# Editing a minibinder against an LprI family lysozyme inhibitor

The target was a lysozyme inhibitor LprI family protein from Burkholderia gladioli.

Target sequence: MKSVRGRALLTFAVFATDFVAGVSEVPAAGFDCRYAKSHVEKLICADTELSRLDSKLKDLFVKVQNETSGHDGETGTLIDPIGDEQRQWRETVRDRCPDASCLRKAYDARIRQVQEKWSEVLR

Starting minibinder, 66 residues: MTREEKRAKLREAFAGIESVGVERAIELIIERGIDEPAERLERIIREGAPDLPDAEVPQVVDRLKA

Predicted starting complex, target first:
């Protein structure tokens, strides 16, 4: 198995040439890390597992938000229960974490919560 | 620029940014001024789409002013 030298390697092989070697693409966070400014956002971007979890939560969030948001027929006010929950969770849980271990637990718990609460929408 | 041209430019700036508040944020920017300073545009975006991650707000403004 030496038809490809592989490039297997290392991080800088970001282009998909017509080649080989099964290297999993490293998941990006659910936001552009060039714009990460807070301590928590920088921790997420520096940790492959946290970036993967953030992207997973974003995918779940978008799917649920699209199915559960609406407008009050009388006032036109946006009704967005998961949007309100997500903002509140970031502010009161995620952004209070001091380190990556705390963040991993926070993301695991939130993902499980969203999957359980909105299982019918996510099916 | 016409209103429709402004909307198209704003939709490109929001490309890949997902929120049900994006269309409201776009209409607010058109109403208040697409050429406003970056800090003011960021406040308008947070008003229209308050669920957006903090990092996405300046990203939209950068795309819009590029």

All structures and outcomes here were predicted by computation, not measured.

## Round 1: P53H

With P53H in place, the baseline, at this point the starting design, was predicted to remain by far the better binder. The binder's loop residue P53 only grazed target R90. Histidine packed against target F31 and R90 and hydrogen-bonded to target D54 and R90, but binder E18 lost its contact with target V62. Fitting the larger ring may have disturbed the interface elsewhere.

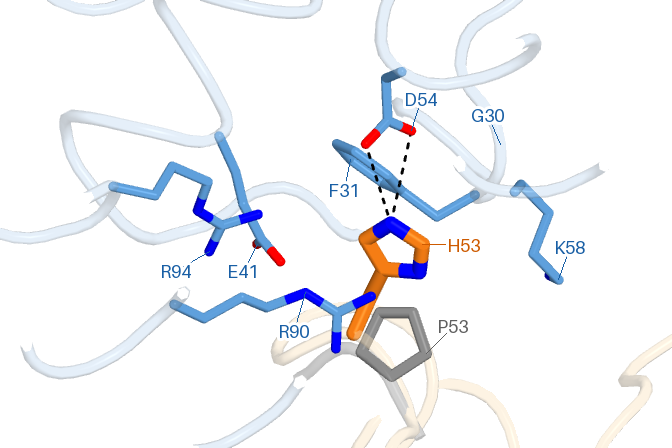
P53H near target F31, D54 and R90, with the old side chain gray, the new one orange and target residues blue. In every panel, a dashed line is a polar contact in that particular model; a bond that most other predictions lack is treated as absent in the text.

## Round 2: D51E

The D51E variant was computed to be strongly detrimental. In the same binder loop, D51 lay against target F61 and G83, hydrogen-bonded to Q65 and made a backbone hydrogen bond with R90, despite the like charge of target D80 nearby. With glutamate, the binder could not be placed reliably. The charge was unchanged, so the extra length was the likely problem.

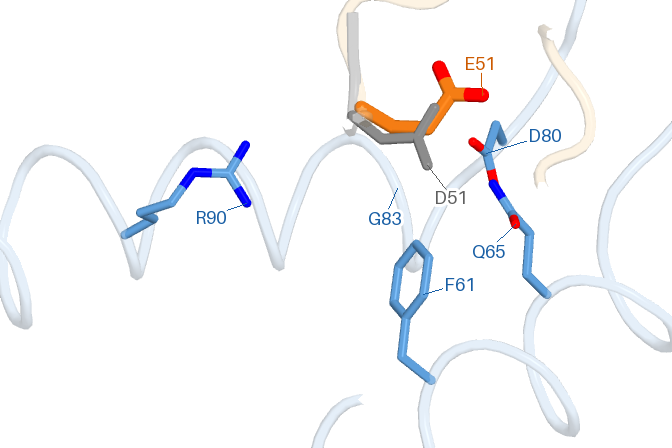
D51E with target F61, Q65, D80, G83 and R90.

## Round 3: D54E

For D54E, the binding prediction was very unfavorable. D54, in the binder's fourth helix, sat near the acidic target residues E41 and D95, and the variant had no dependable binding mode. A longer side chain may have pushed its negative charge closer to theirs.

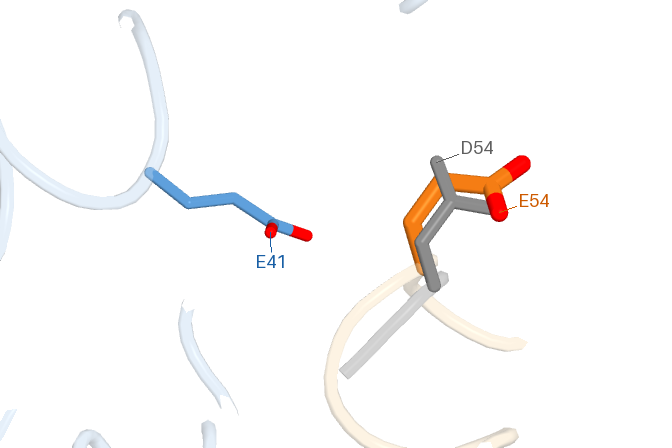
D54E beside target E41.

## Round 4: E18I

Relative to the baseline, E18I made a poorer predicted binder. Both residues at this binder loop position rested on target V62, ordinarily a good partner for isoleucine. However, binder V20 lost its backbone hydrogen bond to target Q65, suggesting that the branched side chain shifted the neighboring backbone.

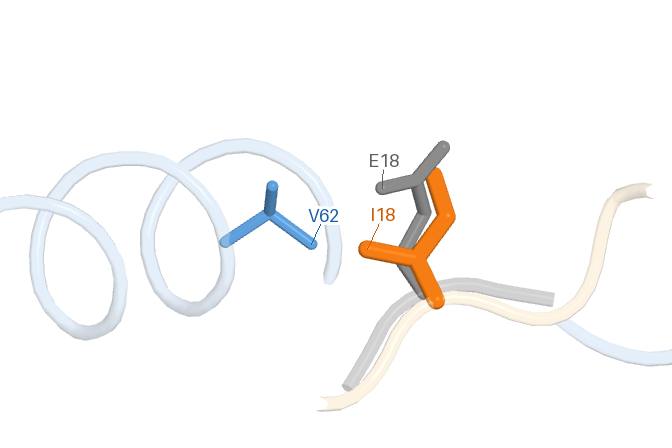
E18I beside target V62.

## Round 5: E56R

Making E56R left the baseline far ahead in predicted binding. E56, in the binder's fourth helix, formed a salt bridge with target K58. Arginine reversed the charge, and the binder's placement became uncertain, plausibly because attraction had turned into repulsion.

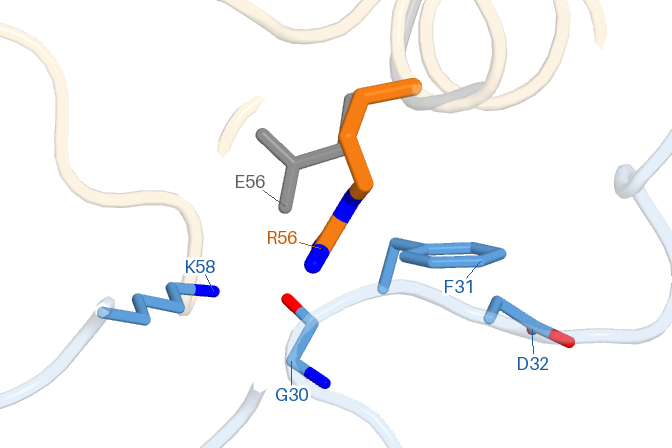
E56R laid onto the earlier design's pose, with target G30, F31, D32 and K58.

## Round 6: L52W

The computed verdict on L52W was strongly detrimental. The binder's loop residue L52 made only glancing contact with target R90, and tryptophan gave no convincing complex. That light contact explained little, though the loop may have lacked room for a large ring.

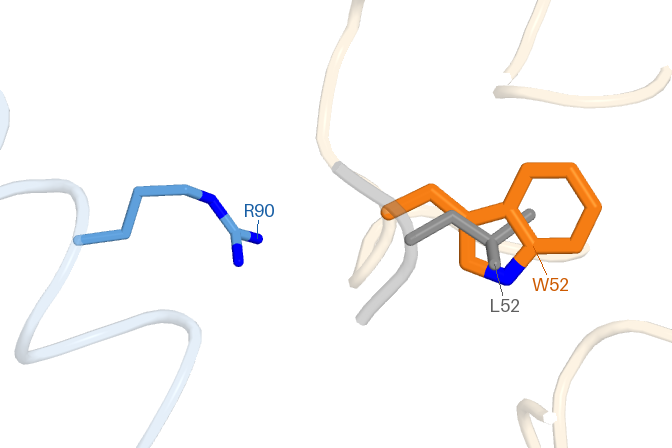
L52W beside target R90.

## Round 7: G21A

For G21A, the binding prediction was favorable, and the variant became the baseline. G21, in the binder's second helix, had no steady target contact, whereas alanine brushed target Q65, L78 and D80. Binder S19 gained a hydrogen bond to target Q65 as binder D51 lost its own, and binder R24 settled against target L78. Alanine favors a helix more than glycine does, so it may have helped by steadying this segment and positioning its neighbors.

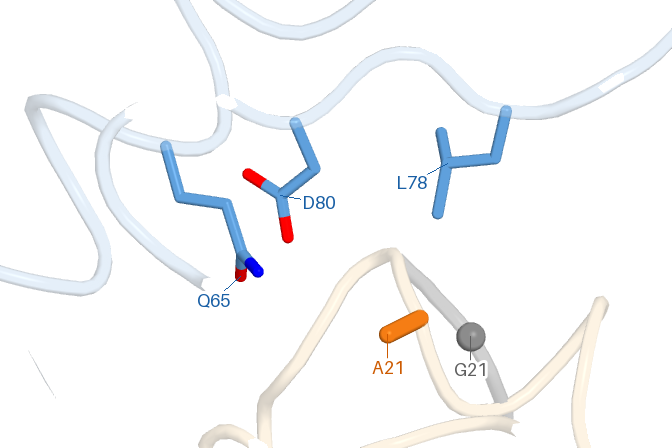
G21A with target Q65, L78 and D80.

## Round 8: A55F

Against the new baseline, A55F made a far poorer predicted binder. A55, in the binder's fourth helix, nestled against target F31 and Y35 and made a backbone hydrogen bond to target E41. Phenylalanine left the complex poorly defined. Even with aromatic neighbors, such a close approach probably left space only for a small side chain.

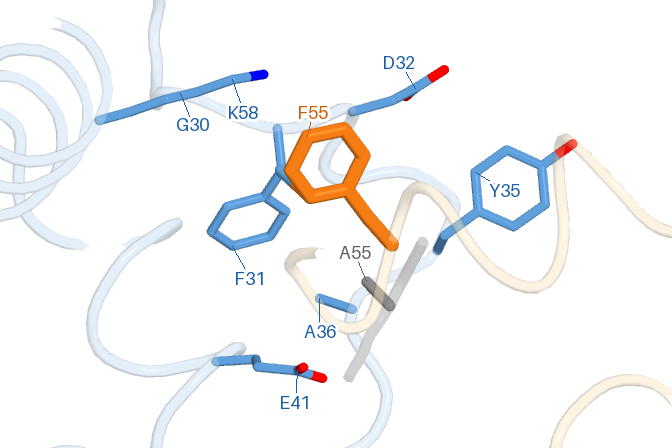
A55F with target F31, Y35 and E41.

## Round 9: D62L

With D62L, the baseline was predicted to stay much the better binder. D62, further along the binder's fourth helix, touched target Y35 and hydrogen-bonded to it. Leucine cannot make that side-chain bond, and no reliable arrangement emerged, hinting that this position suited a small or polar residue.

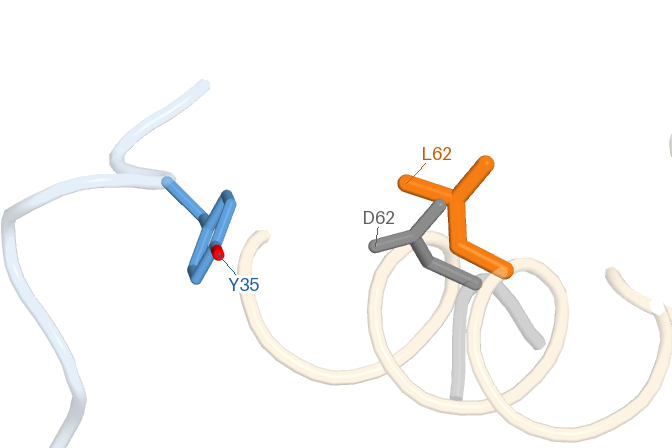
D62L beside target Y35.

## Round 10: P53A

The P53A variant was computed to be beneficial, and the edit joined G21A in the baseline. Binder P53 by now lay against target F31, and alanine kept that contact. The gains appeared next door, where binder D54 packed against target E41 and formed a salt bridge with target R94. Removing proline's ring may have let the loop adjust, without the bulk that histidine had brought to the starting design.

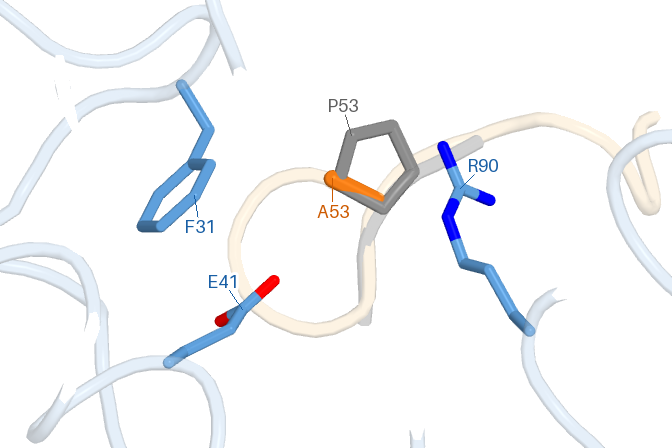
P53A with target F31, E41 and R90.

## Round 11: R24N

For R24N, the binding prediction was neutral, so the baseline kept arginine. In the binder's second helix, both side chains leaned on target L78, and a new contact between binder V20 and target N66 brought no evident benefit. The positive charge appeared dispensable.

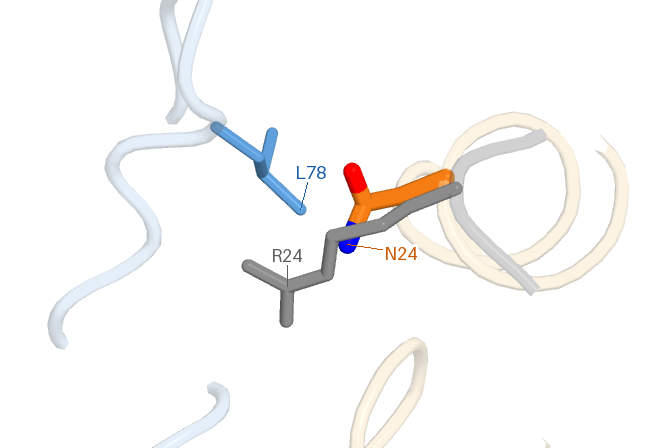
R24N beside target L78.

## Round 12: R24V

Relative to the baseline, R24V made an equivalent predicted binder and was not kept. Valine preserved the contact with target L78, which charged, polar and small hydrophobic side chains apparently served about equally well.

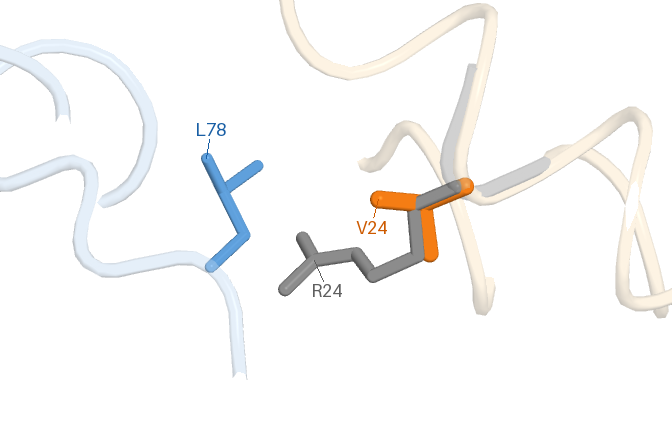
R24V beside target L78.

## Round 13: D51F

Making D51F left the baseline as the better predicted binder. Phenylalanine still met target F61, but the binder sat differently, with the ring also touching target K58 and V62. The contact with target G83 and the backbone hydrogen bond to target R90 were gone. Added hydrophobic packing and relief from target D80's like charge apparently did not repay the loss of the original geometry.

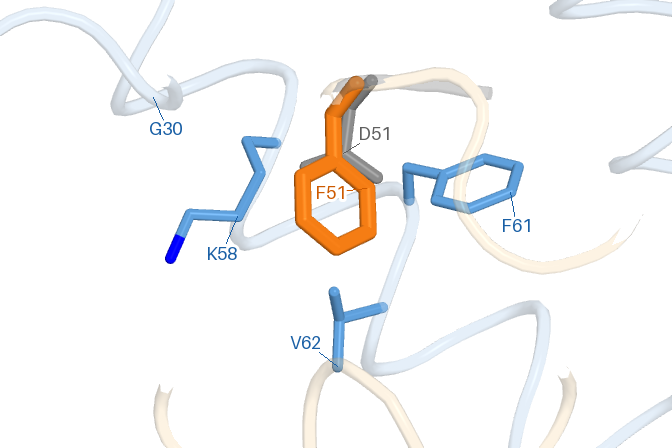
D51F with the old binder laid onto the new pose, near target K58, F61 and V62.

## Round 14: D62T

The computed verdict on D62T was inconsequential, and aspartate stayed. In this baseline, binder D62 rested on target Y35 without its earlier hydrogen bond, and threonine did likewise. Taken with D62L, this suggested that compact size or polarity mattered more than charge or that particular bond.

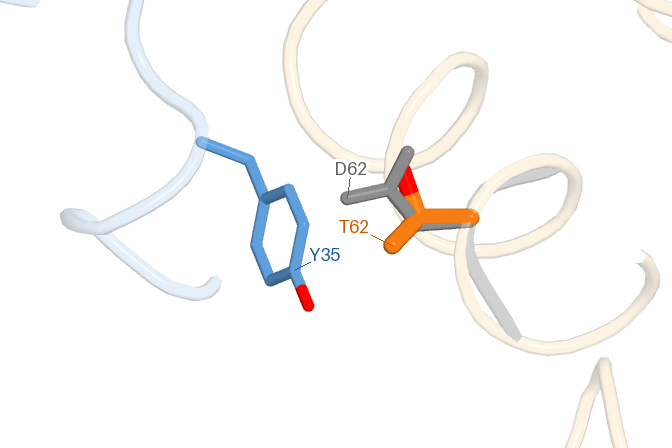
D62T beside target Y35.

## Round 15: A55Y

For A55Y, the binding prediction was very unfavorable. Alanine's fit against target F31 and Y35, with its backbone bond to target E41, gave way to an uncertain placement. Tyrosine fared like phenylalanine, strengthening the inference that a ring was too large here.

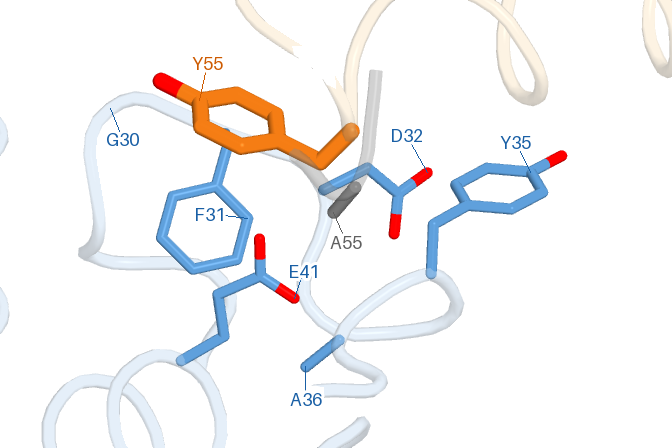
A55Y with target F31, Y35 and E41.

## Round 16: D54R

Compared with the baseline, D54R made a far poorer predicted binder. Arginine might have seemed a match for target E41 and D95, but binder D54 also had a salt bridge with target R94, plus packing and a backbone hydrogen bond with E41. The variant yielded no trustworthy complex. Since glutamate had also fared badly, short length probably mattered alongside any repulsion from R94.

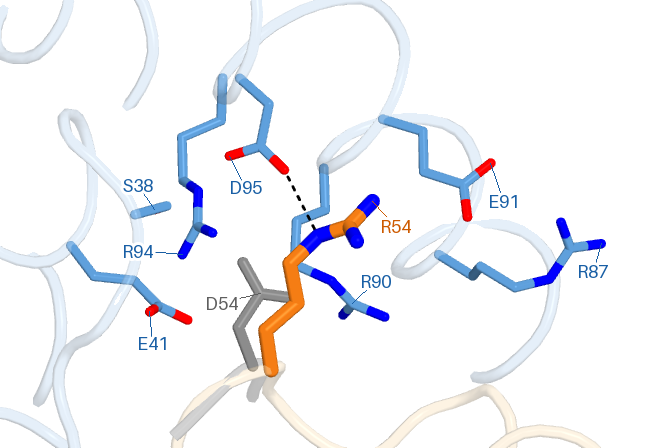
D54R with target E41, R94 and D95.

## Round 17: R24W

With R24W, the baseline was predicted to remain by far the better binder. Tryptophan kept the contact with target L78 and added one with target H71. These contacts did not explain the drop, although the tolerance for asparagine and valine pointed to the rigid, bulky ring.

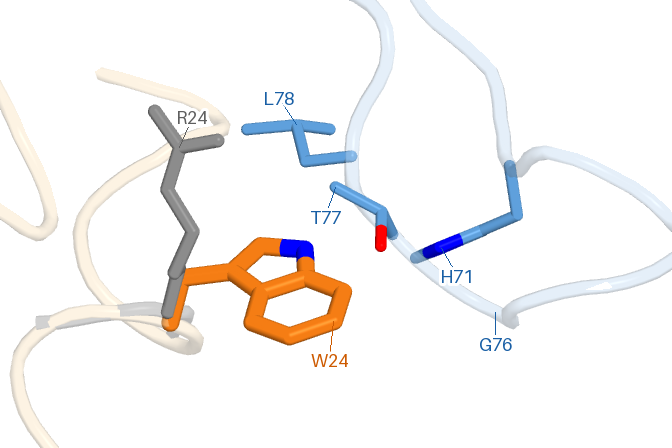
R24W with target H71 and L78.

## Round 18: A21D

The A21D variant was computed to be detrimental. Where alanine had made only light contacts, aspartate pressed on target L78 and brought a negative charge near target D80. The hydrogen bond to target Q65 passed from binder S19 back to binder D51. Charge repulsion may have undone part of the arrangement seen with alanine.

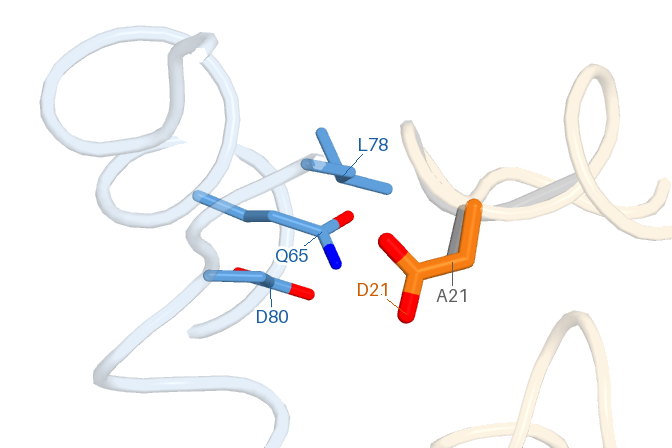
A21D with target Q65, L78 and D80.

## The final design: G21A/P53A

The best design overall carried G21A/P53A. It was predicted to bind far better than the start, with a confidently modelled interface.

Final sequence: MTREEKRAKLREAFAGIESVAVERAIELIIERGIDEPAERLERIIREGAPDLADAEVPQVVDRLKA

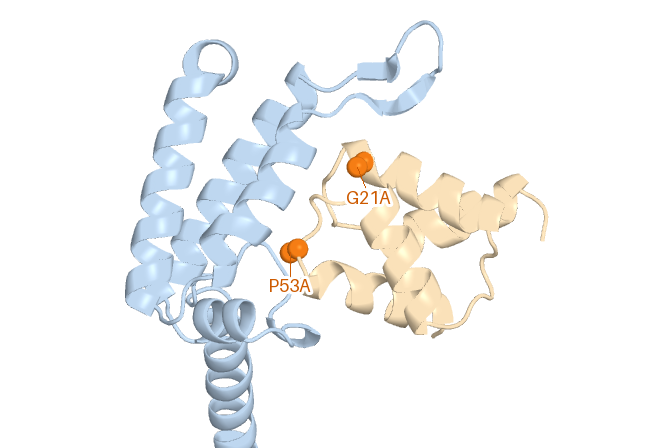
The final complex, with the target pale blue, the binder pale orange and the G21A/P53A side chains as orange spheres.

## What this target wanted from a binder

The predictions favored compact side chains and backbone hydrogen bonds across binder positions 50 to 55. P50, D51 and L52 made backbone bonds with target R87 or R90, and D51 also packed against target F61 and G83. Aspartate was preferred there and at 54, where it paired with target R94, even though both sat near target acids. Alanine suited 53 against target F31, and 55 against target F31 and Y35. Binder Q59 and D62 also covered Y35, with a small polar residue favored at 62.

In a second patch, binder E18, S19 and V20 engaged target K58, V62, Q65 and S69. Here the predictions favored glutamate over isoleucine at 18 and alanine at 21, while position 24 accepted arginine, asparagine or valine against target L78.

The predictions argued against aromatic rings at binder positions 24, 51, 52, 53 and 55, longer side chains at 51 and 54, arginine at 56, leucine at 62 and aspartate at 21. Both predicted gains came from alanines whose neighbors picked up contacts, while bulkier residues that reached new target residues themselves fared worse.